User: My target is a glutathione S-transferase from Pseudomonadota, with this sequence: MPQDAAGRYETIQWVMFQMGGVGPMFGQLGFFNKFAGKDYEDKRPRDRYVADSKRLLDVLNQRLAGRTWIMGEAYTIADMAIFPWVRNLIGFYEAGDLVGIAGFPHVTRALQTFLGRPAVVRAVHIPRRDKVA

My starting nanobody is: EVQLLESGGGEVQPGGSLRLSCAASGFTLSKYYTSWYRQAPGKQREWVSTIFDDGKTEYAESVKGRFTISRDNAKNTLYLQMSSLRAEDTAVYYCAKFDIKKKKLDDGFVSWGQGTLVTVKP

Here is the predicted structure of the unmutated complex.
Amino acid sequence: MPQDAAGRYETIQWVMFQMGGVGPMFGQLGFFNKFAGKDYEDKRPRDRYVADSKRLLDVLNQRLAGRTWIMGEAYTIADMAIFPWVRNLIGFYEAGDLVGIAGFPHVTRALQTFLGRPAVVRAVHIPRRDKVA
Amino acid sequence: EVQLLESGGGEVQPGGSLRLSCAASGFTLSKYYTSWYRQAPGKQREWVSTIFDDGKTEYAESVKGRFTISRDNAKNTLYLQMSSLRAEDTAVYYCAKFDIKKKKLDDGFVSWGQGTLVTVKP
Repeated sequence: MPQDAAGRYETIQWVMFQMGGVGPMFGQLGFFNKFAGKDYEDKRPRDRYVADSKRLLDVLNQRLAGRTWIMGEAYTIADMAIFPWVRNLIGFYEAGDLVGIAGFPHVTRALQTFLGRPAVVRAVHIPRRDKVA
Repeated sequence: EVQLLESGGGEVQPGGSLRLSCAASGFTLSKYYTSWYRQAPGKQREWVSTIFDDGKTEYAESVKGRFTISRDNAKNTLYLQMSSLRAEDTAVYYCAKFDIKKKKLDDGFVSWGQGTLVTVKP
């Protein structure tokens, strides 16, 4: 967490960006692309969440241009809140092509950095109770 | 099999230069985002630089202006030219490949090399 008040408030704003935007929109896209919603003939709900997800990815991509992490050189709670959802979008939800993830290079570079952290590597390998091994 | 093999590390005086190499096999470098990372003793691995599949480059602020990432597609080799080296650049340097086309949940979004040690002596 940055020590000065402006840095702390900005970090919290990015956490709120995750809670109010990234999580809900990526999660709904996951429902419509991977889970029960994939069988709906009407694709307009899915396409809405694709568009919202692309907007959020564009915001993240612009922020991450020239920055290692969302707040700059320091890894913060903002990164911890956001990057698991970017991973889920590409991995679990299989929506990378739908959102055009290759068009967000700063997001994908930062995701690569996130996935290389030792704590993240350990957490990715924890078995899920709802998956057959 | 994807393999990444770093070389070119060693001891250097402050202000000196080194060039690191990462020989890649099992994939074509220019089709992926490839990066250099480093890990100093007692610290977490940190991003240094990336070259994207279209050839654009990005650098961590701490190395901008001093390090240059490049690749030689004919040799399938990634490079990091380091200059104006400082004590804080002392670390094991790793090259890494990120597979952004993964469509299924599994391990292996990132492939790592074994690392090469760079020591900047006082």

Where does it sit?

Expert: On a largely helical surface around target Pro105, Thr108, Arg109 and Gln112, numbering each chain sequentially. All structures and binding effects here are computed predictions, not measurements. Each candidate carries swaps in the binder and is compared with the parent, the best design so far.

User: Might Ser35Glu, Phe98Leu, Ile100Gly and Lys103Arg together be expected to weaken binding?

Expert: The original residues touch target Asp97, Ala102, Thr108, Leu111 and Gln112. Yes, poorer binding is expected. No reliable pose emerges; lost hydrophobic bulk may contribute, but no swap is isolated.

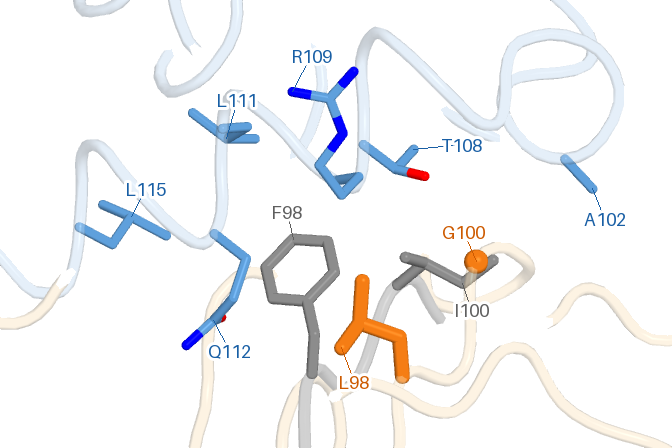
Phe98Leu and Ile100Gly near target Thr108 and Leu111, with old side chains gray, new ones orange and target residues blue. Only one of the repeated predictions is pictured each time, with dashes for its possible hydrogen bonds; the text goes by what most predictions agree on, which may be fewer bonds.

User: Is Leu105Gln tolerated without loss of predicted affinity?

Expert: The leucine, in CDR3, grazes target Arg87, Gly91 and Phe92. Yes, predicted affinity is about unchanged, and the parent stays. Glutamine only brushes target Arg87, suggesting this position contributes little in this pose.

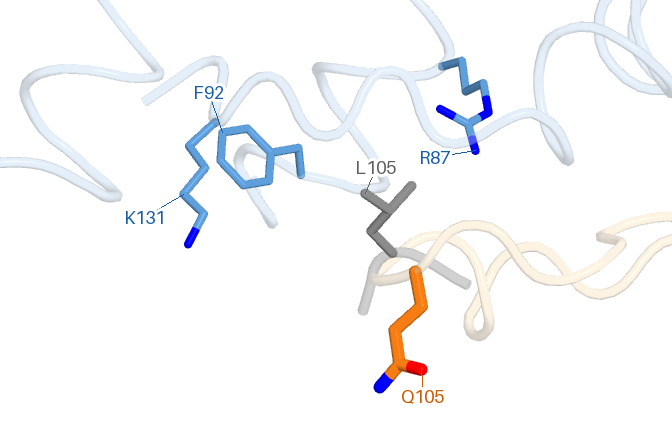
Leu105Gln near target Arg87 and Phe92.

User: After Lys103Asp, is the nanobody predicted to bind more or less avidly?

Expert: The lysine forms a salt bridge from CDR3 to target Asp97. Less avidly, the prediction says. The pose is uncertain, but aspartate probably repels that acidic partner.

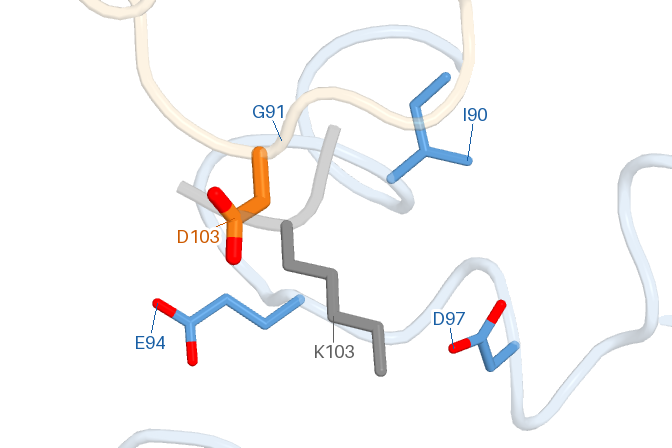
Lys103Asp near target Glu94 and Asp97.

User: Briefly: Glu58Phe and binding?

Expert: This CDR2 glutamate hydrogen-bonds to target His106 and the target's Gly66 backbone. The swap impairs predicted binding. No dependable placement results, plausibly because phenylalanine's ring cannot replace those bonds.

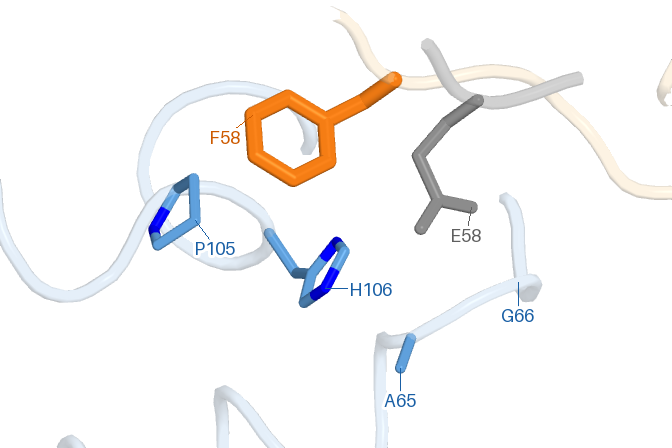
Glu58Phe near target Gly66 and His106.

User: Might the Ser35Tyr candidate be expected to bind more poorly?

Expert: The serine, in CDR1, hydrogen-bonds to target Gln112. Yes, weaker binding is expected. Its new contacts are unresolved, though tyrosine may be too large here.

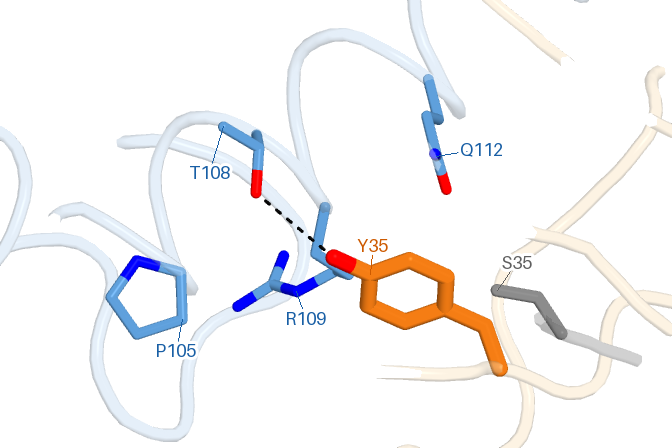
Ser35Tyr near target Arg109 and Gln112.

User: Are Ser35Asp, Ala96Lys, Phe98Val and Ile100Phe tolerated together?

Expert: Serine bonds to target Gln112, which alanine skims, while the other two cover target Thr108 and its neighbours. No, affinity is predicted to fall. Without a trustworthy pose, the effects of new charges and altered shapes cannot be separated.

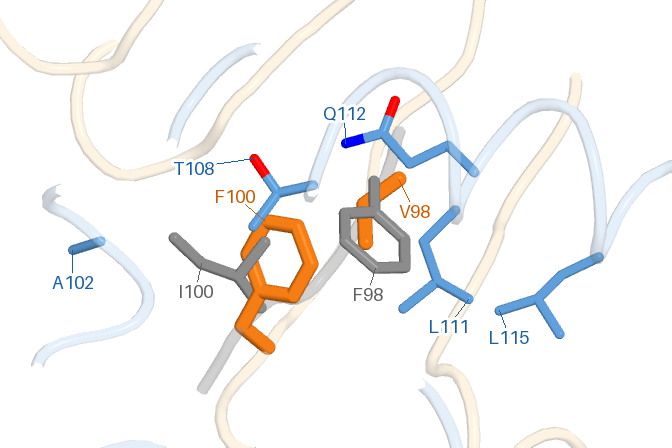
Ile100Phe and Phe98Val near target Ala102, Thr108 and Leu111.

User: With Phe52Asp, Ala96His, Lys102Leu and Leu105Val, is modelled binding tighter or looser?

Expert: Phenylalanine rests against target Pro105 and Arg109; the others make marginal contact at most. Looser, by prediction. The candidate finds no convincing placement, and losing the aromatic ring is one possible cause.

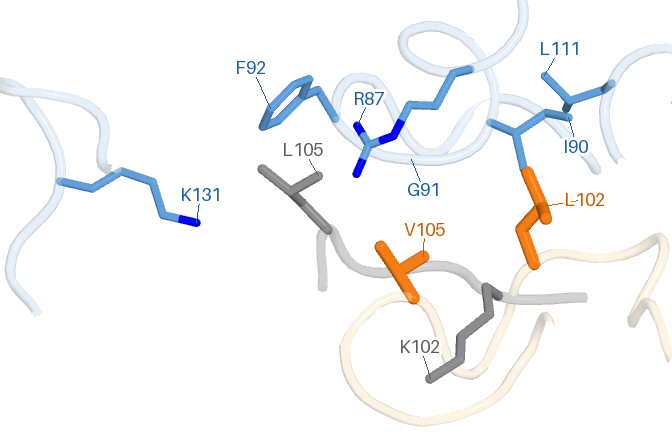
Leu105Val and Lys102Leu, overlaid on the parent's pose, near target Arg87 and Gly91.

User: And Phe52Met alone?

Expert: That replaces the same CDR2 ring against target Pro105 and Arg109. It impairs computed binding. The pose is unsettled, but flexible methionine may cover proline less well than a flat ring does.

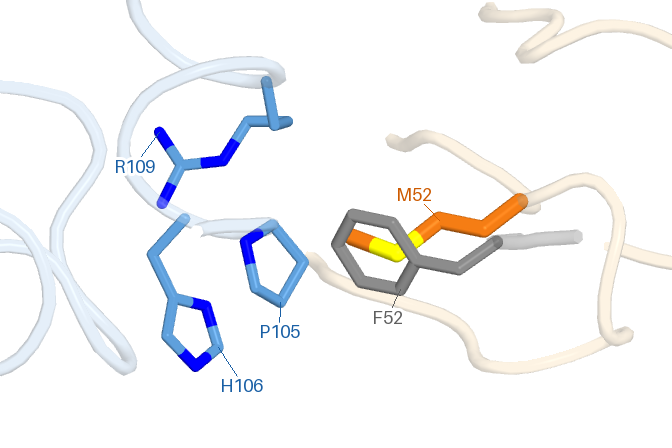
Phe52Met near target Pro105, His106 and Arg109.

User: Would you expect poorer binding from Ser35Phe, Phe98His, Ile100Leu and Lys102Tyr?

Expert: Lysine has no stable partner, while the others meet target Ala102, Thr108, Leu111 and Gln112. Yes, poorer binding is expected, so the starting design remains the parent. No clear pose shows why; crowding or disturbed hydrophobic packing could contribute.

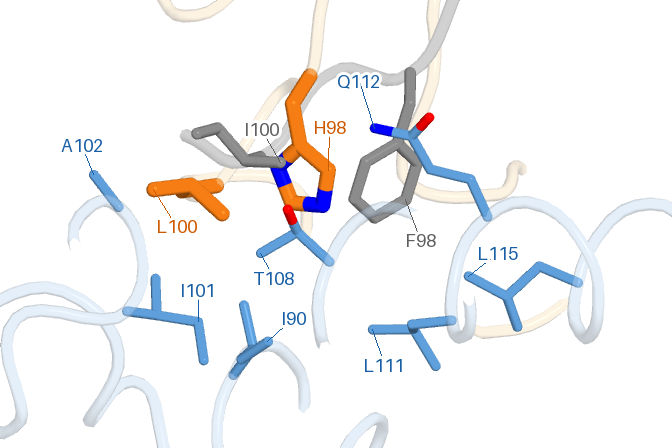
Phe98His and Ile100Leu near target Ala102, Thr108 and Leu111.

User: Is the combination of Thr34Met, Glu58Asp, Lys104Pro and Asp107Glu tolerated?

Expert: Glutamate bonds to target Gly66 and His106, lysine grazes target Glu94, and the other two lack lasting contacts. Yes, and predicted affinity even improves greatly. This becomes the parent.

The pose shifts. Binder Asp58 keeps both hydrogen bonds, and the proline lies against target Arg87, Ile90, Gly91 and Leu115. Binder Lys103 gains a salt bridge to target Glu94, and binder Phe52 reaches target His106, although binder Ser35 loses its hydrogen bond. The new methionine and glutamate have no steady partners. Proline may stiffen CDR3 into a better-fitting shape, but no single swap can take the credit.

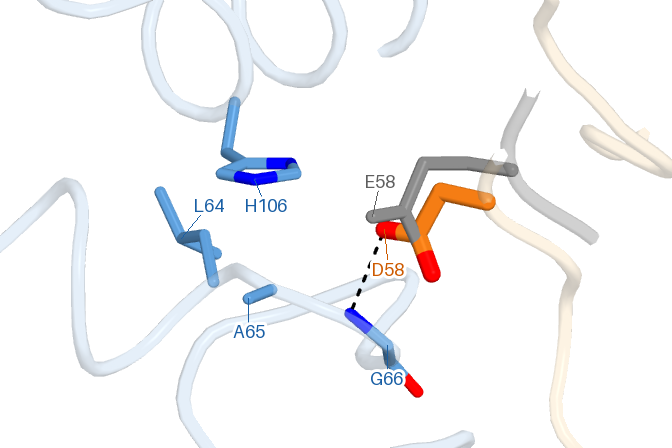
Glu58Asp near target Gly66 and His106.

User: After Phe109Ser, is the nanobody expected to bind more or less avidly?

Expert: This CDR3 ring leans on target Leu115. More avidly, it seems from the prediction, and the swap is carried forward. Serine makes no steady contact, but binder Phe98 now reaches target Leu115, binder Ile100 trades target Ala102 for Ile90, and binder Tyr33 regains target Thr108. Removing the ring may let its neighbours settle closer.

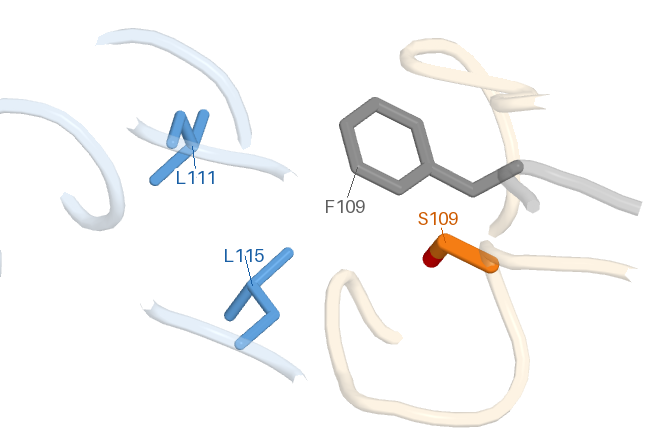
Phe109Ser near target Leu111 and Leu115.

User: Briefly: Lys31Thr and binding?

Expert: This CDR1 lysine has no regular target partner. Essentially no effect is predicted, and the parent stays. Threonine finds none either, probably because the position lies outside the interface.

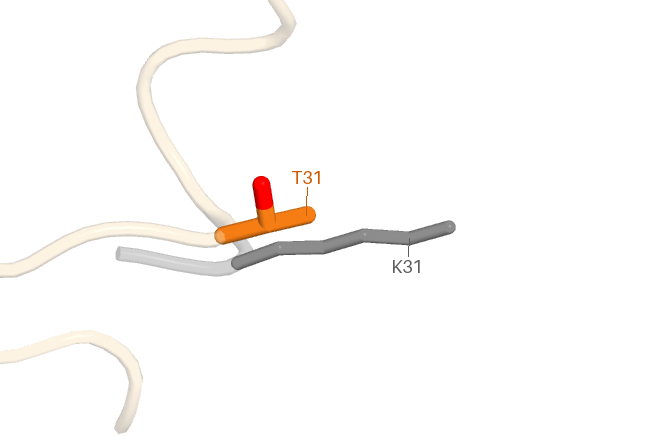
Lys31Thr, with no target residue near enough to draw.

User: Might Ser35Ile be expected to weaken binding?

Expert: In this parent, serine only brushes target Gln112. Yes, much poorer binding is expected. Isoleucine does press against that glutamine, so lost contact is no explanation. A branched, nonpolar group may crowd the amide without offering it a hydrogen bond.

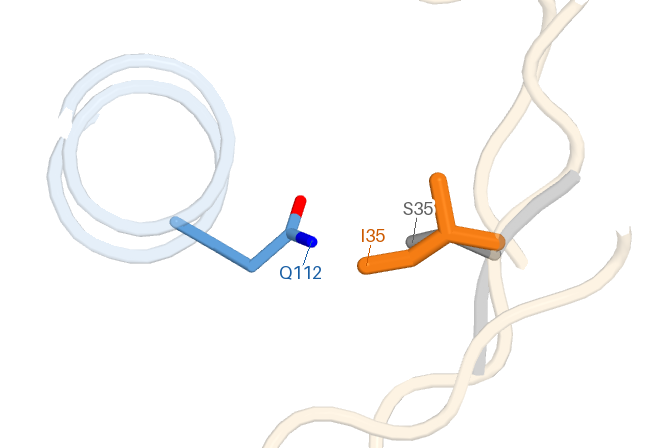
Ser35Ile beside target Gln112.

User: Is Asp106Tyr tolerated without loss of predicted affinity?

Expert: The CDR3 aspartate lightly touches target Leu115, Val124 and His125. No, modelled affinity drops. Tyrosine packs against target Val124, but binder Lys103 loses its bridge to target Glu94, and binder Leu105 leaves target Leu115. The local gain apparently disturbs the rest of the loop.

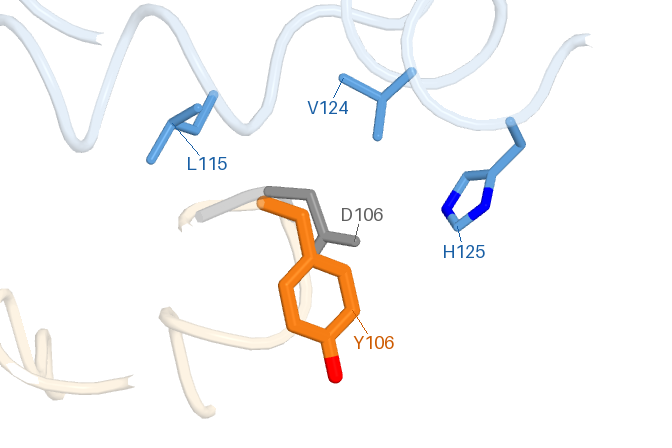
Asp106Tyr near target Leu115, Val124 and His125.

User: After Ser35Thr, Phe98Trp, Leu105His and Glu107Asp, is computed binding stronger or weaker?

Expert: Serine skims target Gln112, and phenylalanine covers target Thr108, Leu111, Gln112 and Leu115. Leucine now nestles among target Arg87, Ile90, Gly91 and Leu115, while glutamate meets target Val121 and hydrogen-bonds to target His125. Far weaker, by prediction. No credible pose remains; several fitted side chains change at once, so the cause is unclear.

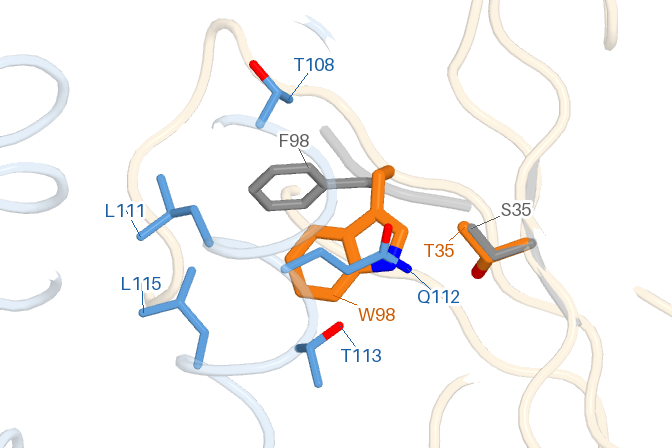
Phe98Trp and Ser35Thr, overlaid on the parent's pose, near target Leu111 and Gln112.

User: In short, what do Asp58Ala, Lys101Glu, Leu105Ile and Asp106Pro do?

Expert: Binder Asp58 bonds to target Gly66 and His106, and the well-packed leucine's backbone bonds to target Arg87. Lysine grazes target Asp97, as binder Asp106 does target Val124. The set severely impairs predicted binding. Placement is unreliable; lost hydrogen bonds, charge repulsion and a reshaped loop are all possible reasons.

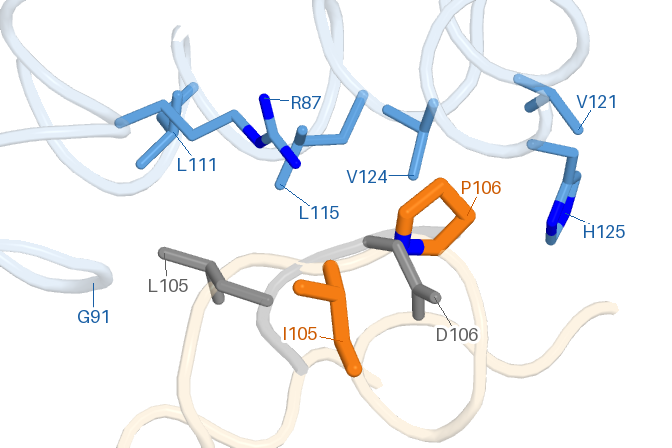
Leu105Ile and Asp106Pro, overlaid on the parent's pose, near target Arg87, Leu115 and Val124.

User: Might a candidate with Tyr33Gln, Asp58Thr, Phe98Tyr and Asp106Ile be expected to bind more poorly?

Expert: The two rings line the target helix from Pro105 to Leu115, binder Asp58 bonds to target Gly66 and His106, and binder Asp106 skims target Val124. Yes, far poorer binding is expected. Glutamine hydrogen-bonds to target Thr108 and Gln112, and isoleucine meets target Val124. However, threonine lacks the bond to target His106, the new tyrosine misses target Leu111 and Leu115, and the bridge to target Glu94 disappears. Those losses probably outweigh the gains.

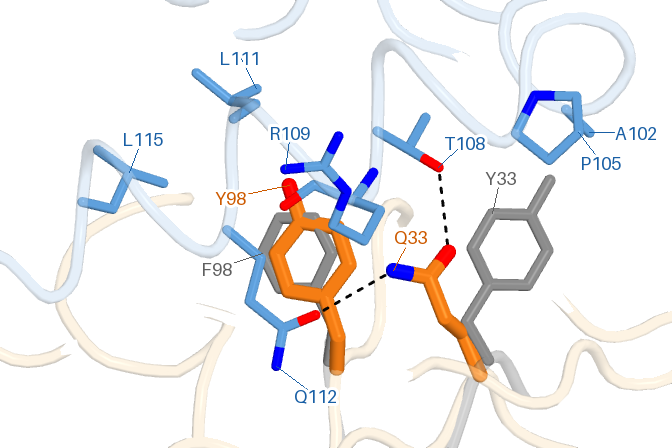
Phe98Tyr and Tyr33Gln near target Thr108, Leu111 and Gln112.

User: Which design is best overall?

Expert: The one carrying Thr34Met, Glu58Asp, Lys104Pro, Asp107Glu and Phe109Ser, predicted to bind far better than the start, with a confidently modelled interface: EVQLLESGGGEVQPGGSLRLSCAASGFTLSKYYMSWYRQAPGKQREWVSTIFDDGKTDYAESVKGRFTISRDNAKNTLYLQMSSLRAEDTAVYYCAKFDIKKKPLDEGSVSWGQGTLVTVKP

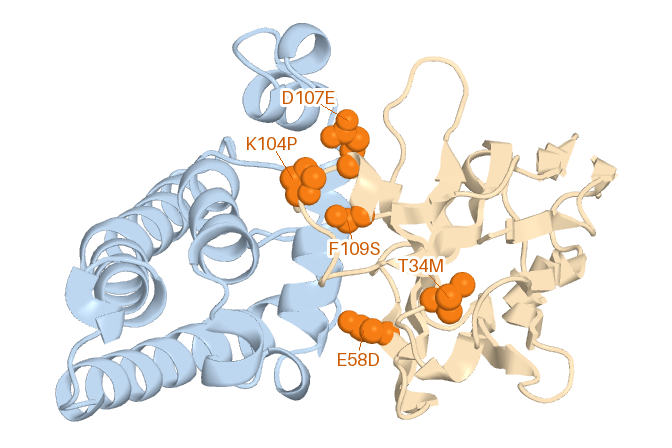
The final complex, with the target pale blue, the binder pale orange and side chains that differ from the start as orange spheres.

User: What does this target want from a binder?

Expert: The predictions favor hydrophobic packing along its helices, flanked by polar anchors. Binder Tyr33 and Phe52 lay rings against target Pro105, while binder Phe98, Ile100 and Leu105 cover the patch around target Ile90, Leu111 and Leu115. The binder's framework residues Tyr37 and Trp47 add contacts, though no swap tests them.

For anchors, they favor an acidic side chain at binder position 58, facing target Gly66 and His106, and lysine at binder position 103, near target Glu94 and Asp97. Binder Pro104 and Glu107, the latter eventually reaching target His125, are supported only as part of a group. Small serines are preferred at binder positions 35 and 109.

The predictions argue against enlarging binder Ser35, removing the ring of binder Phe52, making binder position 58 hydrophobic, reversing the charge of binder Lys103, or adding bulk at binder position 106, where a new contact can cost existing ones.